The starting design is a 124-residue nanobody set against a CoA-binding domain-containing protein.

Target sequence: MTTLDPIDQFLQGNVFAVVGASDNRQKYGNKVLMAYLKSGYRAIPVNPTADEIEGQVVYPNLSAIAEPVHGVSVITPPSVTEKVVREAIDLGIQHIWLQPGAESETAIRIAQEAGVEMLHSGPCLLVALALR

Starting nanobody: QVQLVESGGGLVQPGGSLRLSCAASGFTSDNVFIAWFRQAPGKEREGVSWLYLKTGTTTYVDSVKDRFTISRHNANNTVYLQMNMLKPEDTAIYYCAALVFSGDPDAGDAEFYWGQGTQVTVSS

This is the structural model for those sequences.
Amino acid sequence: MTTLDPIDQFLQGNVFAVVGASDNRQKYGNKVLMAYLKSGYRAIPVNPTADEIEGQVVYPNLSAIAEPVHGVSVITPPSVTEKVVREAIDLGIQHIWLQPGAESETAIRIAQEAGVEMLHSGPCLLVALALR
Amino acid sequence: QVQLVESGGGLVQPGGSLRLSCAASGFTSDNVFIAWFRQAPGKEREGVSWLYLKTGTTTYVDSVKDRFTISRHNANNTVYLQMNMLKPEDTAIYYCAALVFSGDPDAGDAEFYWGQGTQVTVSS
């Protein structure tokens, strides 16, 4: 293995939460969840109103997940993203990836101040996994 | 309507160079990833490189790193793939693709659009 880029470093874990996951297969939140699952990762959908997505049990928020989470992919409006990032930091989650459109200047600053590794303003998960 | 038109493919000797072009149009925003994929005979389509129009960020698959460069024209959405030091294993149909977000990622659709492909053959 050569030098790891930040995406490869994020993907070193096996358990990921997908905040903003959707049961609508046309939505990005569904495509991200499925990209993790098809690549062999454990992916946990987080959505406030759904019970099950693509055969996976859905949790209403990160705090409800009863197992350790390595990283979080965030697919939410920027104002919601700030709340999700604060919750992830409070739970001790060390890896966060803000997907295209979820970026918040406040959330980025909060993660920097907390020392959390964050991918933002760059590639999306779907393209990154297609390029492996 | 989103349209992607590839050009620049051809036959080249090992060690040679080609520049592929993708004329991309029909986007309503810069929340778009333009990517090059390739499909060799008997293999699945694989990603080669991509460019995020919003930030200019680029990435490459390891097998083409330092040999291929993705770039864009300053004034439009023409995206280039400069391919240097070509090898027989680079022989494939090269596709330009776009992953287009319809705005808010948690509410909108992300769609892939594909060009027709351009053949690159690296052979003596």

Numbering is sequential along each chain and follows no antibody scheme. The binder's F33, F37, W50, T59, V61 and L99 gather around a hydrophobic target helix bearing L126, V127, A130 and L131, and its G47 forms a backbone hydrogen bond with A130. Nearby, binder Y52 rests on target G122, while F101 and A110 in CDR3 meet target Y28. All structures are computed, as is every verdict on whether binding rises, falls or holds; nothing here is measured.

Problem: Binder F101 lies against target Y28, P100 and C124. What does the substitution F101W do?

Solution: Predicted affinity decreases, and the starting design remains the current lead. No reliable pose emerges, so the idea that tryptophan is too bulky here is only a guess.

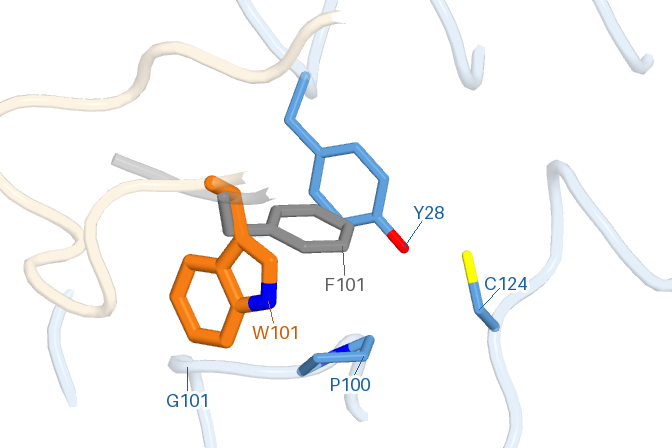
F101W beside target Y28, P100 and C124, with the old side chain gray, the new one orange and target residues blue. Throughout, dashed lines are the polar contacts of just the one model drawn; the text goes by what most predictions agree on, which may be fewer bonds.

Problem: What if F101K places a lysine against the same three target residues?

Solution: Computed binding goes down, and F101 stays. The pose is again uncertain, though a charge plausibly suits this largely nonpolar patch poorly.

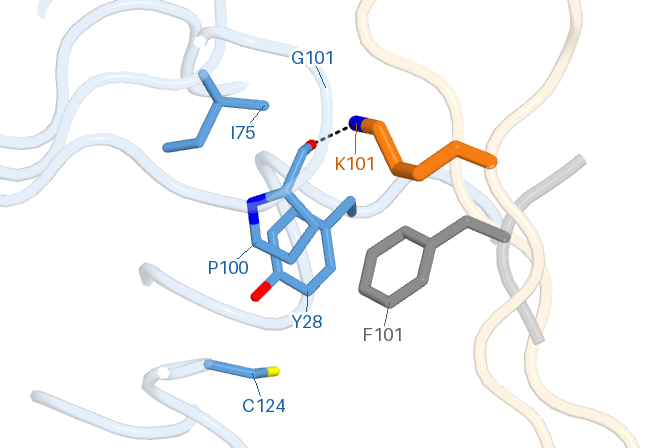
F101K with target Y28, I75, P100 and C124.

Problem: In CDR3, P105 grazes target G101 and A102, and A107 has no lasting contact. How do P105S and A107S fare together?

Solution: Predicted affinity is about the same, and neither is kept. S105 brushes target P77, P78 and G101, and S107 brushes I75 and T76, probably too lightly to matter.

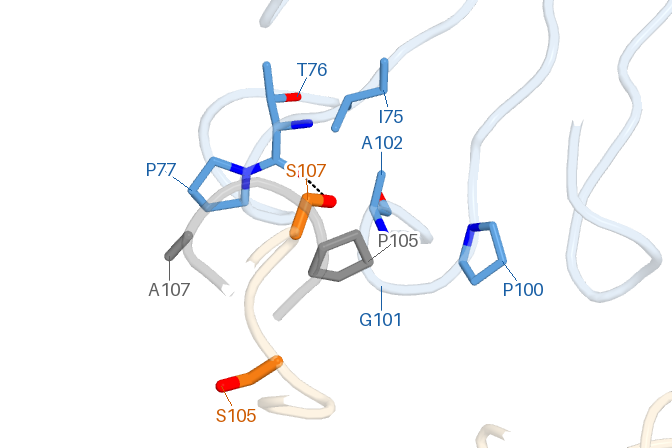
P105S and A107S near target I75, T76, P77 and G101, with the old binder laid onto the new pose.

Problem: Binder F101 contacts target Y28, P100 and C124, while D109 only skims Q26 and K27. What follows from F101V with D109I?

Solution: Computed binding holds roughly level, so the current lead stands. V101 keeps target Y28 and P100 but loses C124, and I109 settles against K27. A loss and a gain may cancel, or both may be minor.

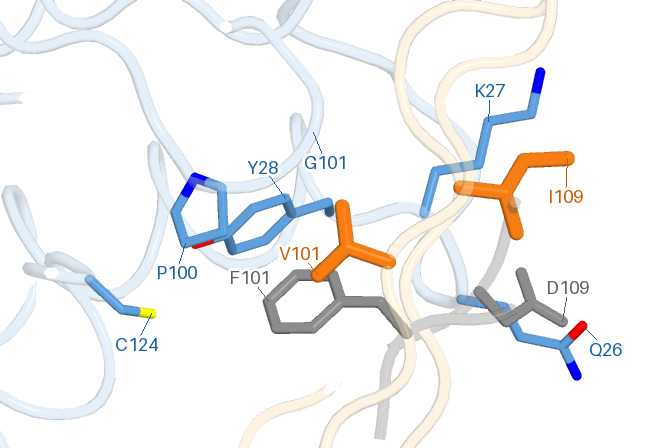
F101V and D109I with target Q26, K27, Y28 and P100.

Problem: W50 in CDR2 covers target V127 and L131, and binder D109 skims Q26 and K27. What comes of W50I with D109Y?

Solution: Predicted affinity increases, and both enter the current lead. I50 keeps the same helix contacts, Y109 lies against target Q26 and K27, and binder G108 gains a backbone hydrogen bond with target Y28. Tyrosine's broad ring may steady this end of CDR3, but the trial cannot divide the credit.

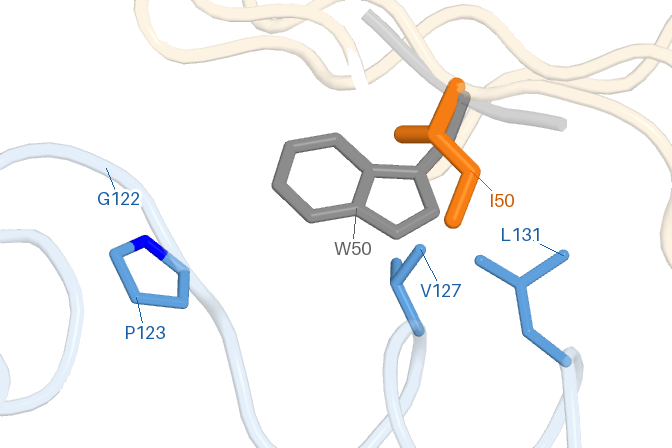
W50I with target G122, P123, V127 and L131.

Problem: Binder I50 touches target V127 and L131, and P105 now rests on P77. What is the effect of I50T with P105V?

Solution: Computed binding goes up, and both are carried forward. T50 holds the same helix residues, while V105 nestles among target Y28, I75, T76, G101 and A102, although binder F101 loses target P100. Filling that site with a branched nonpolar group is a likely benefit, but threonine may also contribute.

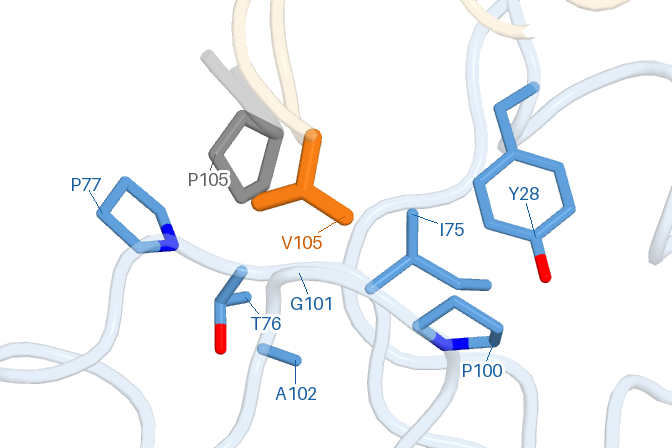
P105V among target Y28, I75, T76, G101 and A102.

Problem: F33 in CDR1 spans target P100, G122, C124 and V127. Binder A110 touches target Y28 and hydrogen-bonds through its backbone to K31. What happens with F33L and A110T?

Solution: Predicted affinity decreases sharply, and both are dropped. With no dependable pose, contacts cannot explain the result. Leucine may cover less than the ring does, or threonine may crowd a close approach.

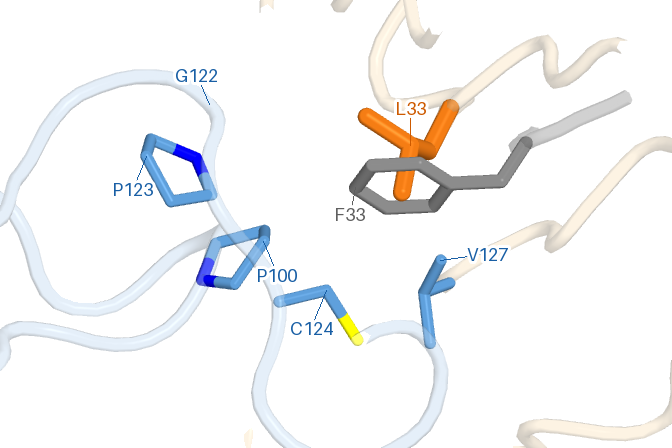
F33L with target P100, G122, C124 and V127.

Problem: Binder Y52 sits on target G122, L99 on L126, and Y109 on Q26 and K27. How does the design respond to Y52W, L99V and Y109R?

Solution: Computed binding goes down a long way, leaving the current lead in place. W52 adds target P100, V99 shifts to V127, and R109 keeps only Q26. Binder F33, F37 and F112 also pick up contacts, so touching more is no guarantee. Arginine may be repelled by target K27, though either other substitution could share the blame.

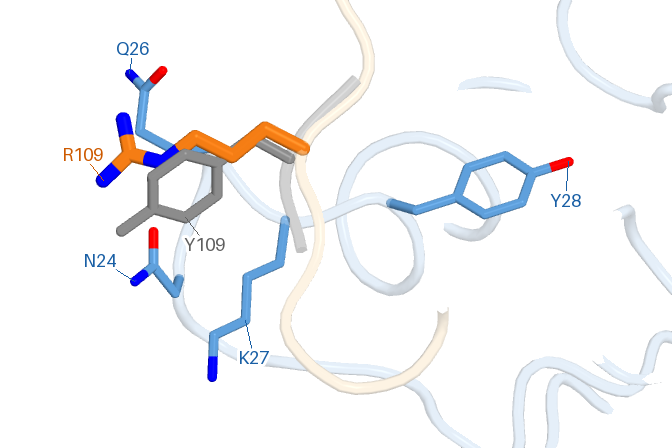
Y109R with target N24, Q26, K27 and Y28.

Problem: E111 in CDR3 forms a salt bridge with target K31. What does E111M do?

Solution: Predicted affinity decreases, so E111 is retained. Methionine finds no stable partner on the target, and the lost charge pair is the likely cost.

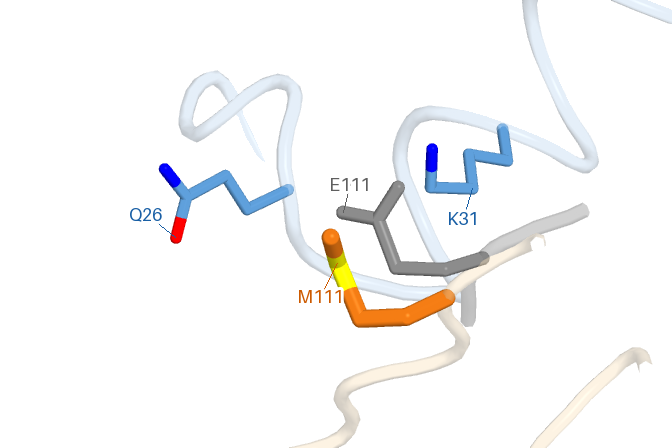
E111M with target Q26 and K31.

Problem: Its CDR3 neighbour F112 only just reaches target A130. What about F112W?

Solution: There is a large increase in predicted affinity, and W112 joins the current lead. It presses against target V127 and A130, suggesting that the larger ring covers helix surface that phenylalanine leaves open. Here the credit belongs to a single substitution.

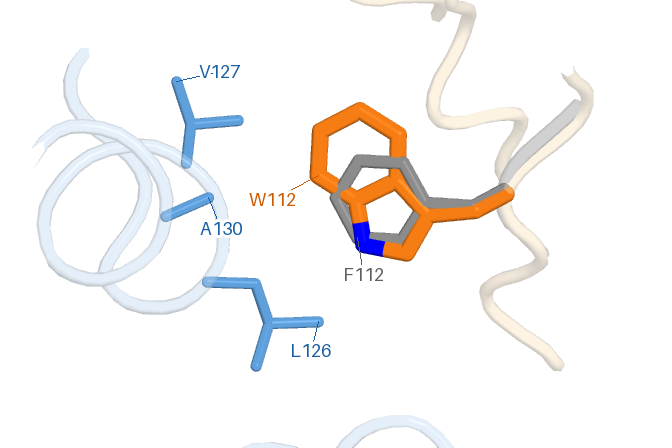
F112W with target L126, V127 and A130.

Problem: Binder F33 contacts target P100, C124 and V127, T50 meets V127 and L131, and Y109 meets Q26 and K27. Where do F33I, T50W and Y109D take the design?

Solution: Computed binding goes down steeply, and none is kept. I33 loses target P100, D109 loses K27, and binder V105 loses A102. W50 reaches further, to target I7 and A128, and other contacts appear, including a hydrogen bond from binder T55 to the backbone of target S121. Bulk at 50 may shift the binder as the rings at 33 and 109 are removed, but these effects cannot be separated.

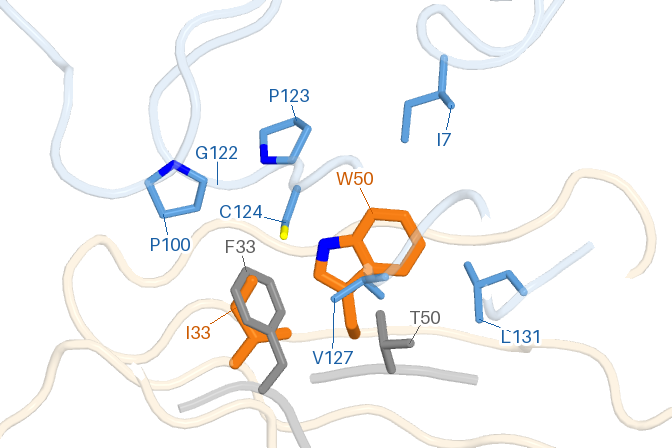
T50W and F33I with target I7, P100, C124, V127 and L131.

Problem: In CDR3, D106 leans on target P77, and Y109 on Q26 and K27. What results from D106R with Y109D?

Solution: Predicted affinity decreases greatly, and the current lead is unchanged. R106 still touches target P77, and D109 forms a salt bridge with K27. Binder F33 and F101 gain contacts, but V105 comes away from target Y28, I75 and T76. An ion pair competing with water may not repay that lost packing.

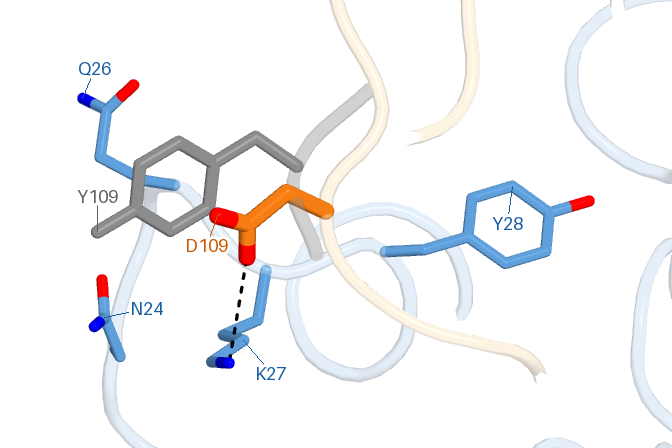
Y109D with target N24, Q26, K27 and Y28.

Problem: Binder T50 touches target V127 and L131, F101 touches Y28, and G108 shares a backbone hydrogen bond with Y28. What do T50I, F101I and G108I bring?

Solution: Computed binding goes up, and all three are adopted. I108 keeps the hydrogen bond and fits among target Y28, I75, T76, G101 and A102, while binder V105 gives up the first three. I101 touches target Y28 and P100, and I50 keeps its helix partners. Binder G47 regains its hydrogen bond to target A130, T59 meets L131, and A107 meets K27. Position 108 may now anchor CDR3 by both backbone and side chain, although its share is not isolated.

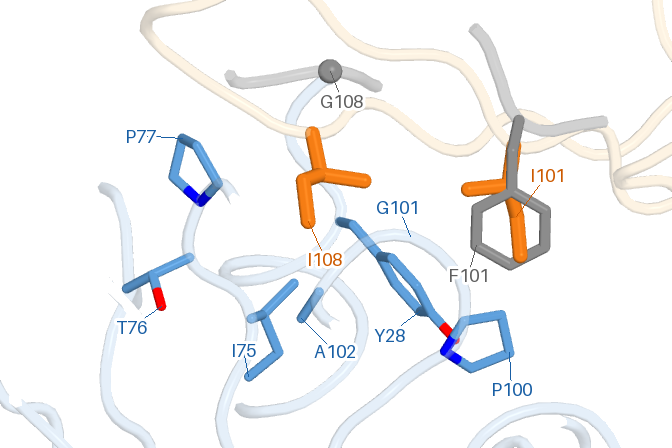
G108I and F101I among target Y28, I75, T76 and P100, with the old binder laid onto the new pose.

Problem: Binder F33 lies over target P100, C124 and V127. How does F33R compare?

Solution: Predicted affinity decreases, and F33 stays. Arginine touches the same residues and adds a hydrogen bond to the backbone of target G122, so contacts alone do not explain the drop. Partly burying a charge may cost more than the bond returns.

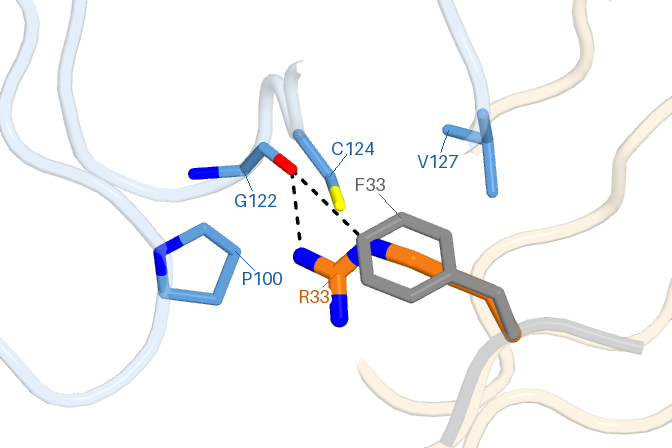
F33R with target P100, G122, C124 and V127.

Problem: Binder I50 rests on target V127 and L131, and Y109 on Q26 and K27. What if I50W and Y109D restore the starting residues?

Solution: Computed binding goes down by a wide margin, and neither is kept. W50 meets the same helix residues, and D109 lies against target K27 with a salt bridge. Binder F33 gains target G122, but T59 loses L131 and A110 loses its backbone hydrogen bond with Q26. Tryptophan may crowd its neighbours, and aspartate may support the loop less well than tyrosine.

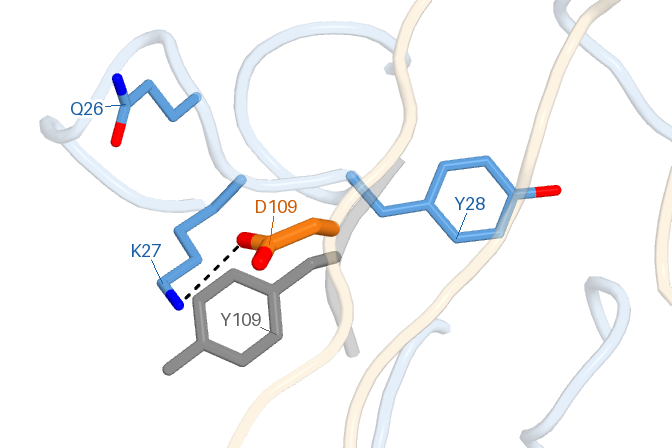
Y109D with target Q26, K27 and Y28.

The best design overall carries W50I, F101I, P105V, G108I, D109Y and F112W. Its predicted affinity is far above that of the start, and its interface is modelled with confidence.

Final nanobody: QVQLVESGGGLVQPGGSLRLSCAASGFTSDNVFIAWFRQAPGKEREGVSILYLKTGTTTYVDSVKDRFTISRHNANNTVYLQMNMLKPEDTAIYYCAALVISGDVDAIYAEWYWGQGTQVTVSS

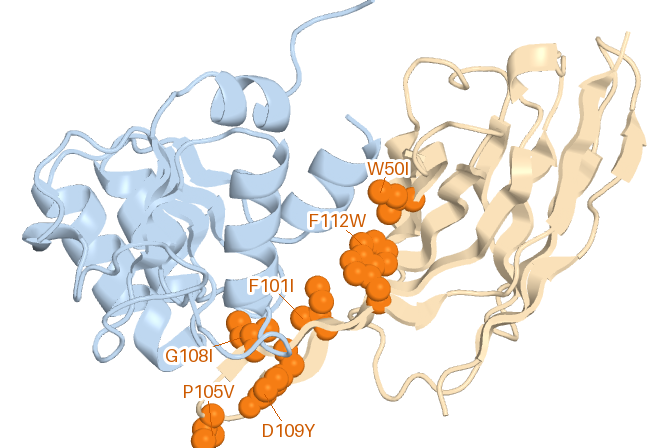
The whole final complex, with the target pale blue, the binder pale orange and side chains that differ from the start as orange spheres.

The predictions favor a binder that covers the target's hydrophobic helix while CDR3 grips the region around target Y28. On the helix, tryptophan at binder position 112 gives the clearest single gain, alongside contacts from F37, G47, T59 and L99. Designs with isoleucine or threonine at 50 are preferred to those with tryptophan, though that position never changes alone. Phenylalanine is favored at 33, over target P100, C124 and V127.

Around target Y28, the predictions favor a moderately sized nonpolar residue at binder position 101 and branched nonpolar residues at 105 and 108, one of them reaching target I75 and T76. They also favor tyrosine at 109 along target Q26 and K27, intact backbone hydrogen bonds from 108 and 110, and glutamate at 111, which can pair with target K31. They disfavor tryptophan or lysine at 101, arginine at 33 and methionine at 111. On the evidence of combined substitutions only, they also disfavor aliphatic residues at 33 and either charge at 109, even when a salt bridge forms.